The target was a SnoaL-like domain-containing protein from Nocardioides. Its binding site spanned helices, strands and loops, and combined hydrophobic and aromatic side chains with histidines and charged residues.

Target sequence: MDDPVVAQLAAYNAHDVDGFVACYAVDAVVTSGDGRSLMTGHAEMRDAYSRLFAHHADVHADVIERLCERDWVVDHERVLTGGETTGYVVAYQVRDGVISRVVILGD

The binder was a nanobody (VHH), starting from this sequence: QVQLVETGGGLVQAGGSLRLSCAASGRTSSIKVMAWFRQAPGTEREFVALIKRKGYTDYADSVKGRFVISRDNDKNMAYLQMNSLKSEDTAIYYCGASRLSYLPFSDTENQYDYWGQGTQVTVSS

Here is the predicted structure of the unmutated complex.
């Protein structure tokens, strides 16, 4: 997988749960900016994103700005859900060709 | 630093209605999402409904069409109007609040920073 952050965005917008989860390490951790653990691992991730795509057929993410340094990618995302757009700042750490950590810095 | 207090629980006949209220106090300006969860004896706490500050709502499939969540941002209140109640709606209902509105996790208790003590709803047949 050449760029798992790009690949996971494509899978997200295709509502492809399996393709999305495959971009992540088996033990990938998602946290908030203050360090609270939100989700860990493929099973929790598959469950959450399956529900998201089932409930929100219009869900779509656009990356407005991307910054890359070493093994980190920081995206300013705009996500459409239920007719409402929300902005997020999200950091992804890539190790061994997959996303190992996600930090939701804010919305 | 945010306190949540639920009111409005009680005993109601099946098919009836009940309105729950959740009052938030303290540093309420940081709250992005308010939600209701419920827990019946012998089960895990399950998502019922959420509402974002701008008015976006989402519901568990089991309550969609019967329950309506609303909020009053000026009073820092969230409300759950429960209609067409069934015996399986019997549970302790908890109000939750989160400083984060990241949608994929918004129906899981891990996203919620603050919780009330709960209010009992009992639906008799």
């Amino acid at each position: 997988m050449d760029d798992p952050v790009v690949a996971q965005l494509a899978a997200y917008n295709a509502h492809d749960v399996d393709g999305f989860v495959a971009c992540y390490a088996v033990d990938a951790v998602v946290t908030s900016g203050d360090g609270r653990s939100l989700m860990t691992g493929h099973a929790e991730m598959r469950d959450a994103y399956s529900r998201l795509f089932a409930h929100h057929a219009d869900v779509h993410a656009d990356v407005i700005e991307r910054l890359c340094e070493r093994d980190w990618v920081v995206d300013h995302e705009r996500v459409l859900t239920g007719g409402e757009t929300t902005g997020y700042v999200v950091a992804y750490q890539v190790r061994d060709g997959v996303i190992s950590r996600v930090v939701i810095l804010g919305d | 630093q945010v306190q949540l207090v639920e009111t409005g629980g009680g005993l109601v006949q099946a098919g009836g209605s009940l309105r729950l209220s959740c009052a938030a106090s303290g540093r309420t300006s940081s709250i992005k999402v308010m939600a209701w969860f419920r827990q019946a004896p012998g089960t895990e706490r399950e998502f019922v409904a959420l509402i974002k500050r701008k008015g976006y709502t989402d519901y568990a499939d089991s309550v969609k069409g019967r329950f309506v969540i609303s909020r009053d941002n000026d009073k820092n209140m969230a409300y759950l109007q429960m209609n067409s109640l069934k015996s399986e709606d019997t549970a302790i209902y908890y109000c939750g609040a989160s400083r984060l509105s990241y949608l994929p996790f918004s129906d899981t208790e891990n996203q919620y920073d603050y919780w009330g003590q709960g209010t009992q709803v009992t639906v008799s047949s």

Numbering is sequential along each chain and follows no antibody scheme. All structures and outcomes were computed, and none was checked by experiment.

## Variant 1: Ser101→His

The CDR3 mutation Ser101→His came out behind the starting design in the prediction. Serine had hydrogen-bonded to target Asp107 through both side chain and backbone. Histidine kept only a backbone bond to target Tyr88, suggesting that its ring could not stand in for the small hydroxyl.

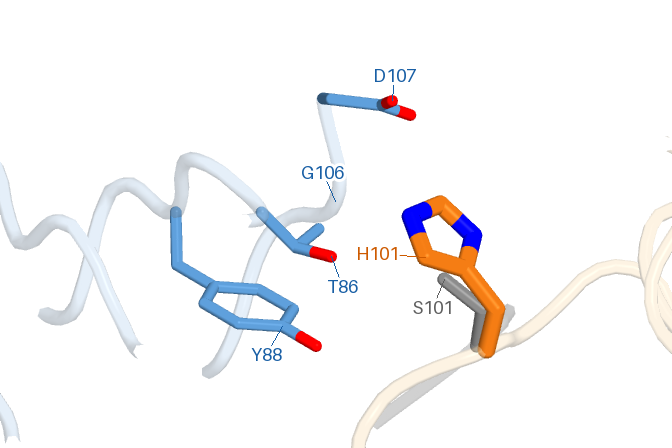
Ser101→His near target Tyr88 and Asp107, with the old side chain gray, the new one orange and target residues blue. Only one of the repeated predictions is pictured each time, with dashes for its possible hydrogen bonds; the text follows the consensus of the predictions, so the two can differ.

## Variant 2: Tyr102→Arg and Pro104→Ala

With Tyr102→Arg and Pro104→Ala in CDR3, the nanobody was less likely to bind than the starting design, by the model. Arginine added a salt bridge to target Glu77, but both Ala104 and its neighbour Leu103 lost contact with target Leu52. The lost packing may have outweighed the new charge pair.

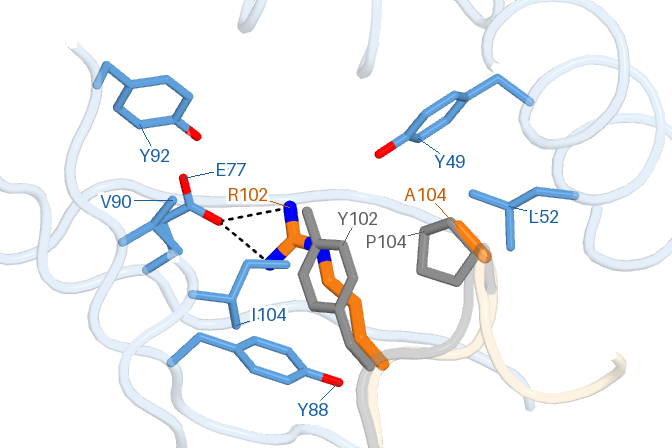
Tyr102→Arg and Pro104→Ala with target Tyr49, Leu52, Glu77 and Tyr88.

## Variant 3: Tyr56→Met and Tyr102→Arg

Combining Tyr56→Met in CDR2 with Tyr102→Arg was expected to enhance affinity, and this became the best design so far. Methionine gave up tyrosine's contacts with target His56 but still lay against Thr81 and Gly82. Arginine again paired with target Glu77 while resting on Tyr88. That salt bridge plausibly helped, although neither mutation was tested alone.

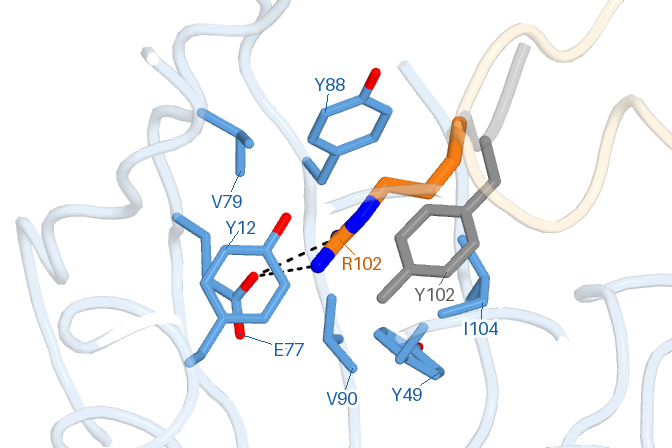
Tyr102→Arg among target Glu77, Tyr88 and Ile104.

## Variant 4: Lys52→Ser and Asp113→Phe

Lys52→Ser in CDR2 and Asp113→Phe in CDR3 fell far behind the best design so far in the prediction. Serine replaced packing against target Glu84 with a hydrogen bond. Phenylalanine touched target Ser32 and Arg36 but could not reproduce aspartate's salt bridge to that arginine, a possible source of the decline.

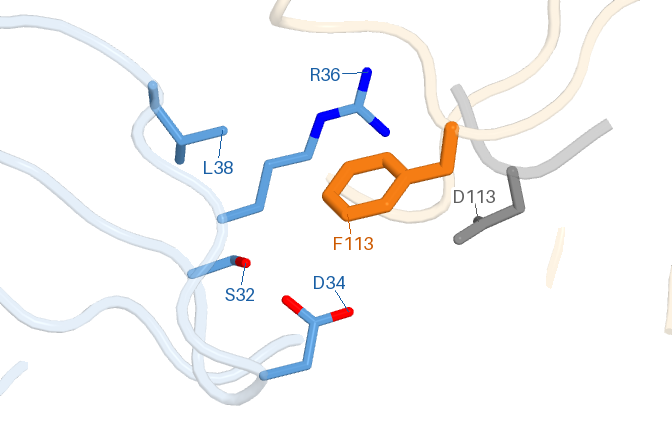
Asp113→Phe beside target Ser32, Asp34 and Arg36.

## Variant 5: Pro104→Ala

On its own, Pro104→Ala left predicted affinity about unchanged and was not kept. Proline had covered target Ala48, Tyr49 and Leu52, whereas alanine reached only Tyr49. The salt bridge to target Arg51 passed from binder Asp107 to binder Asp58, so the interface seemed able to adjust around the smaller residue.

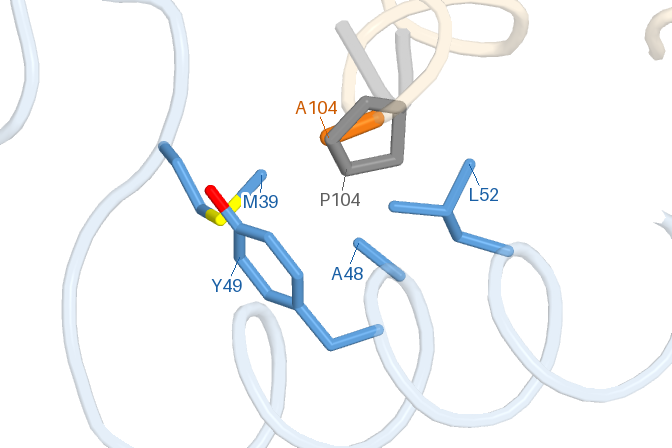
Pro104→Ala facing target Ala48, Tyr49 and Leu52.

## Variant 6: Ser101→Asn

Ser101→Asn was expected to reduce affinity. Asparagine made backbone hydrogen bonds to target Tyr88 and Asp107 but lacked serine's side-chain bond to the aspartate. Histidine had lost that bond too, which pointed to the hydroxyl as the useful feature.

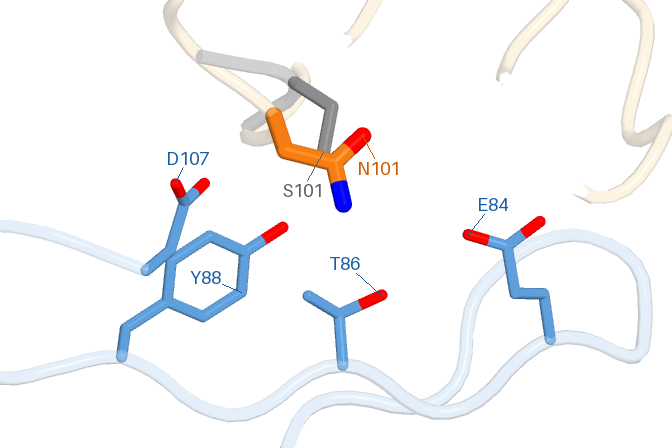
Ser101→Asn near target Tyr88 and Asp107.

## Variant 7: Met56→Tyr and Asp107→Pro

The reversion Met56→Tyr, together with Asp107→Pro in the binder's CDR3, made binding far less likely by the model. The nanobody could not be placed reliably, so its new contacts were unknown. Tyrosine had been accommodated in the starting design, which cast more suspicion on proline: it could not pair with target Arg51 and may have distorted the loop.

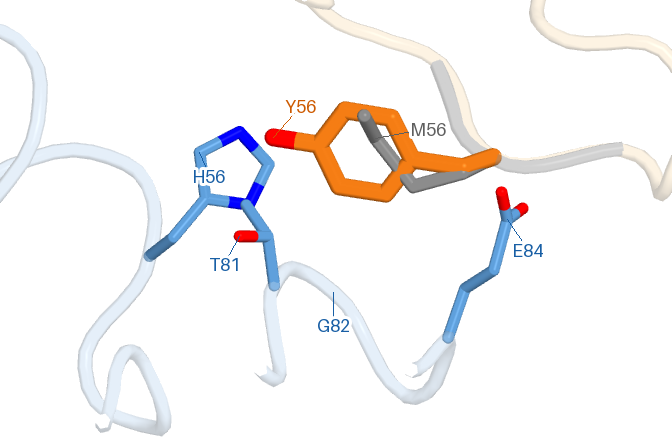
Met56→Tyr laid onto the earlier design's pose, with target His56, Thr81 and Gly82.

## Variant 8: Asp58→Glu

The prediction put Asp58→Glu, in CDR2, behind the best design so far. The longer acid kept a hydrogen bond to target His55 and exchanged packing on target His56 for another hydrogen bond, while binder Lys52 left target Glu84. These modest shifts did not clearly explain the result.

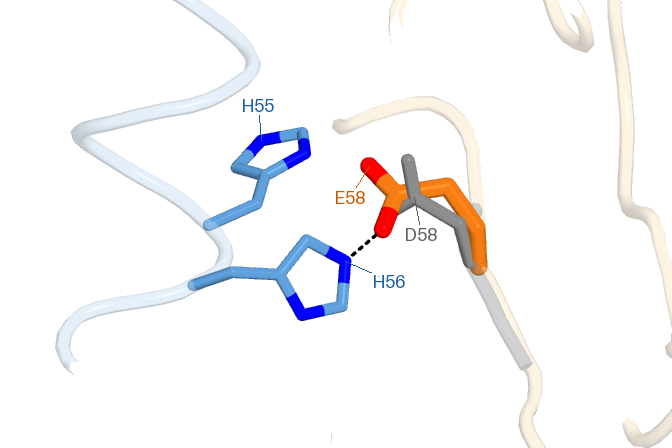
Asp58→Glu beside target His55 and His56.

## Variant 9: Pro104→Leu and Asp107→Glu

Pro104→Leu and Asp107→Glu in CDR3 were expected to reduce affinity sharply. Yet leucine still covered target Ala48, Tyr49 and Leu52, and glutamate retained the salt bridge to target Arg51. Elsewhere, binder Asp58 lost its hydrogen bond to target His55. The larger side chains may have shifted the fit, but the contacts hardly accounted for so large a drop.

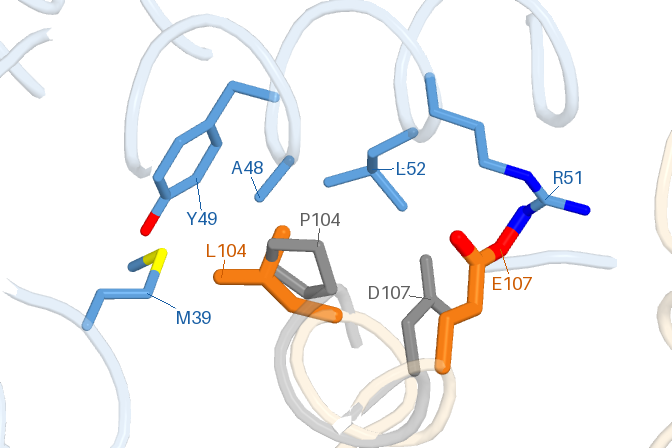
Pro104→Leu and Asp107→Glu with target Ala48, Tyr49, Arg51 and Leu52.

## Variant 10: Lys52→Met and Thr108→Trp

A variant carrying Lys52→Met in CDR2 and Thr108→Trp in CDR3 was far less likely to bind, by the model, and yielded no trustworthy binding arrangement. Lysine had rested against target Glu84, while threonine had only grazed target Leu38. Either removing a positive charge beside an acid or inserting a bulky ring could have been responsible.

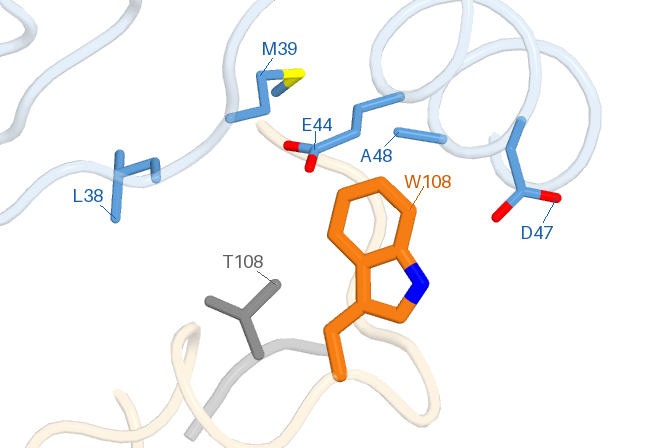
Thr108→Trp with target Leu38, Met39 and Glu44.

## Variant 11: Phe105→Tyr

Phe105→Tyr in CDR3 came out about level in the prediction, and phenylalanine stayed. Both rings sat against the hydrophobic target residues Val30, Leu38, Met39 and Ile104. Tyrosine's extra hydrogen bond to target Tyr49 perhaps only repaid the cost of taking its hydroxyl out of water.

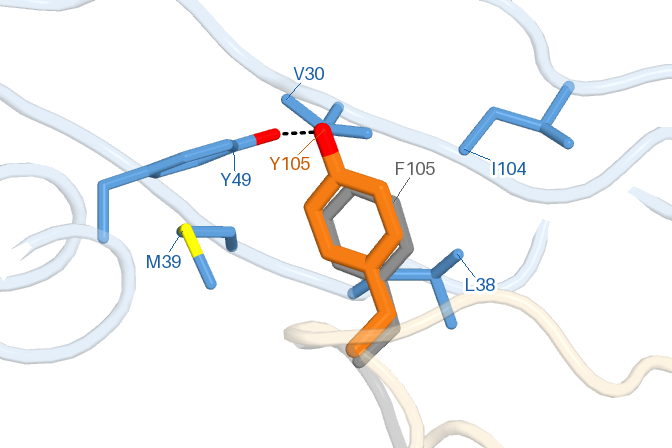
Phe105→Tyr among target Val30, Leu38, Met39, Tyr49 and Ile104.

## Variant 12: Met56→Pro and Ser101→Leu

Predicted affinity fell steeply with Met56→Pro and Ser101→Leu. Proline lost methionine's packing against target Thr81 and Gly82, and binder Asp58 and Asp61 lost their hydrogen bonds to target His55. Leucine made neither of serine's bonds to target Asp107. With two regions disturbed, the blame could not be divided.

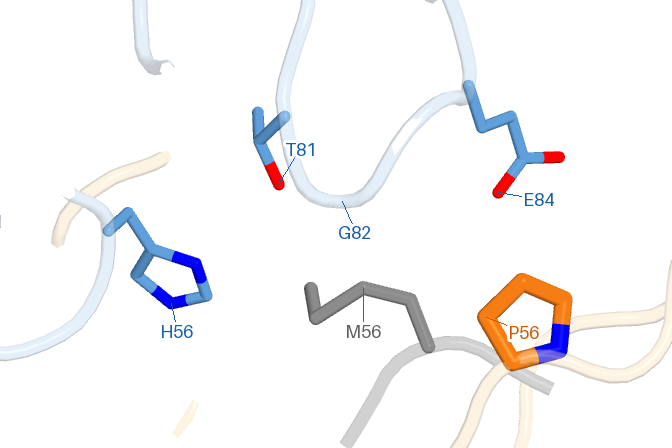
Met56→Pro near target Thr81, Gly82 and Glu84.

## Variant 13: Ser106→Leu and Glu109→Pro

The CDR3 pair Ser106→Leu and Glu109→Pro came out far ahead in the prediction and became the best design so far. Neither position contacted the target consistently, before or after. Nearby, binder Leu100 gained packing against target Arg36, Ser101 a hydrogen bond to target Tyr88, and Gln111 one to the backbone of target Ser37, while binder Asn110 lost its bonds to target Arg36 and Ser37. The benefit was probably indirect, perhaps from proline stiffening the loop or leucine supporting its fold.

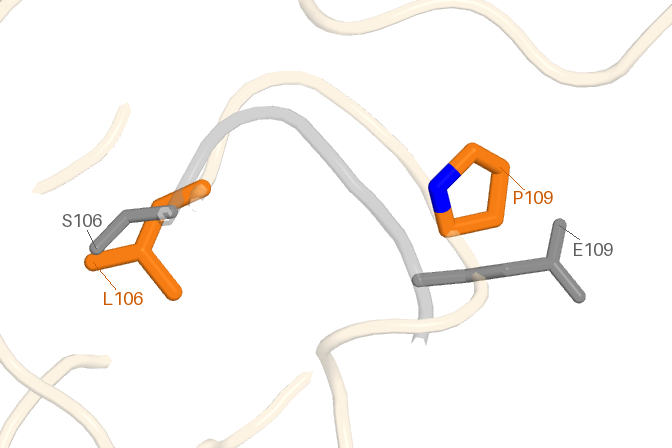
Ser106→Leu and Glu109→Pro, with no target residue close enough to draw.

## Variant 14: Ser98→Asp

By the model, Ser98→Asp in CDR3 made the nanobody much less likely to bind. Serine had scarcely reached target Arg36, and aspartate formed a salt bridge with it. However, the contacts just gained by binder Leu100, Ser101 and Gln111 all disappeared, suggesting that the charge pair came at the expense of the loop's fit.

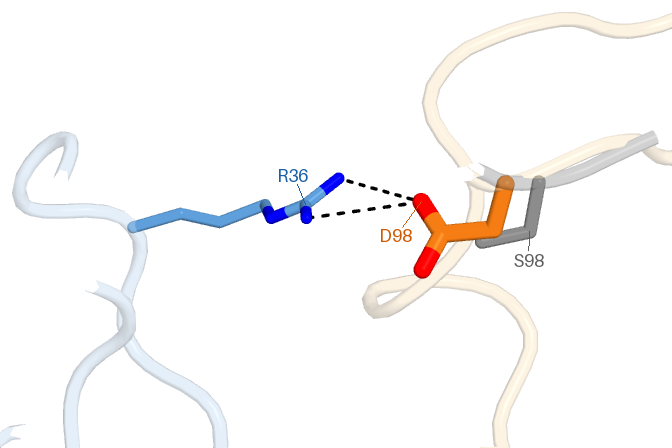
Ser98→Asp beside target Arg36.

## Variant 15: Gly55→Ile and Tyr59→His

Gly55→Ile and Tyr59→His, both in CDR2, finished far behind in the prediction. Isoleucine added packing against target Gly83 and a backbone bond to target Glu84, while position 59 still only brushed target His55. In CDR3, Leu100 and Gln111 lost contacts along target Arg36 to Leu38, so closer engagement of one loop may have loosened the other.

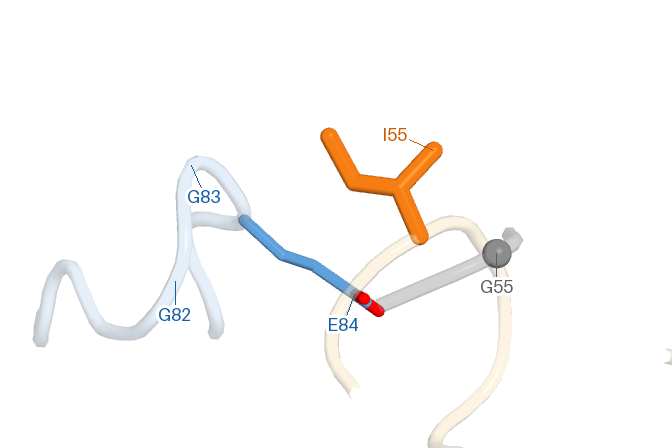
Gly55→Ile alongside target Gly82, Gly83 and Glu84.

## Variant 16: Asp107→Leu

Asp107→Leu in the binder's CDR3 was expected to enhance affinity and was carried into the best design so far. Leucine lay against target Arg51, where aspartate had formed a salt bridge. The arginine now paired with binder Asp58 and hydrogen-bonded to the backbone of binder Tyr59. It apparently gained a nonpolar neighbour while keeping its charge satisfied.

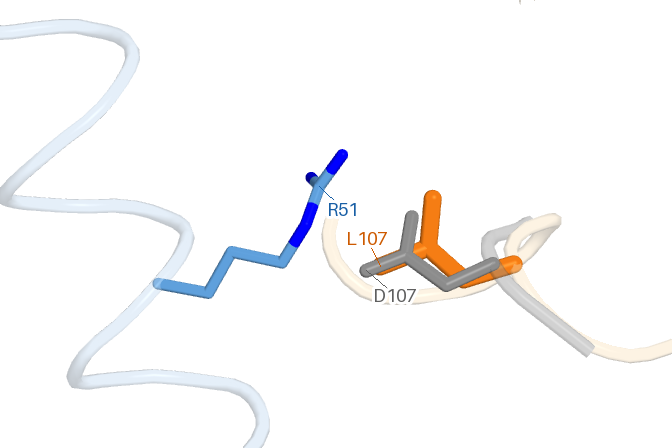
Binder Asp107→Leu beside target Arg51.

## Variant 17: Asp58→His

With Asp58→His, the model found binding far less likely. Histidine still touched target His55 and hydrogen-bonded to target His56, but the salt bridge to target Arg51 vanished, as did that arginine's contacts with binder Tyr59 and Leu107. Aspartate's charge seemed to hold this cluster together.

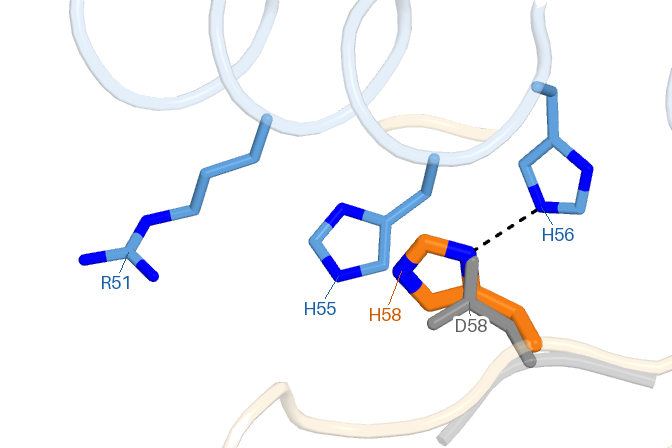
Asp58→His with target Arg51, His55 and His56.

## The final design

Variant 16 was the best overall, far ahead of the starting design in the prediction. It carried Tyr56→Met, Tyr102→Arg, Ser106→Leu, Asp107→Leu and Glu109→Pro, and its interface was modelled with confidence.

Final sequence: QVQLVETGGGLVQAGGSLRLSCAASGRTSSIKVMAWFRQAPGTEREFVALIKRKGMTDYADSVKGRFVISRDNDKNMAYLQMNSLKSEDTAIYYCGASRLSRLPFLLTPNQYDYWGQGTQVTVSS

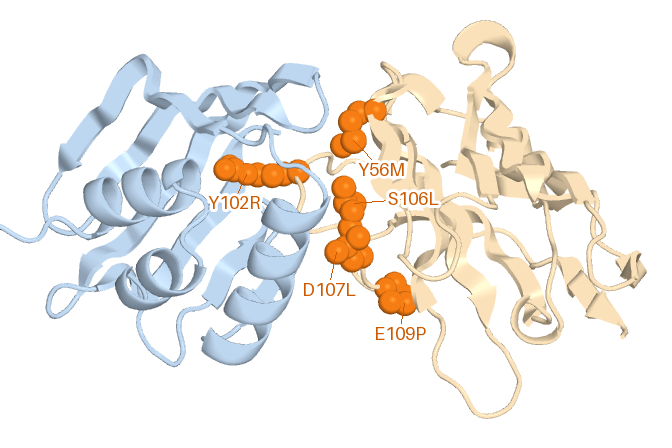
The final complex, with the target pale blue, the binder pale orange and side chains that differ from the start as orange spheres.

## What the target wants from a binder

The predictions favored short polar side chains at two binder positions: aspartate at 58, facing target Arg51, His55 and His56, and serine at 101, facing target Tyr88 and Asp107. Every replacement tried at either came out behind. The best design also paired binder Arg102 with target Glu77 and binder Asp113 with target Arg36, and set Met56 against target Thr81 and Gly82, although none of these was tested in isolation.

For packing, the model accepted phenylalanine or tyrosine at binder position 105, on the hydrophobic strand surface, and compact proline or alanine at 104, against target Tyr49. It preferred leucine to aspartate at binder position 107, with Asp58 available to pair with target Arg51. It also strongly favored binder Leu106 and Pro109 together, despite their lack of steady target contact.

The predictions argued against enlarging binder position 101, lengthening or neutralizing Asp58, and placing aspartate at 98. Proline at 56 or 107 and bulky residues at 55, 104, 108 or 113 appeared only in pairs that fell far behind, so they warranted caution. A new salt bridge or hydrogen bond was no assurance of better predicted affinity, particularly when existing CDR3 contacts were lost with it.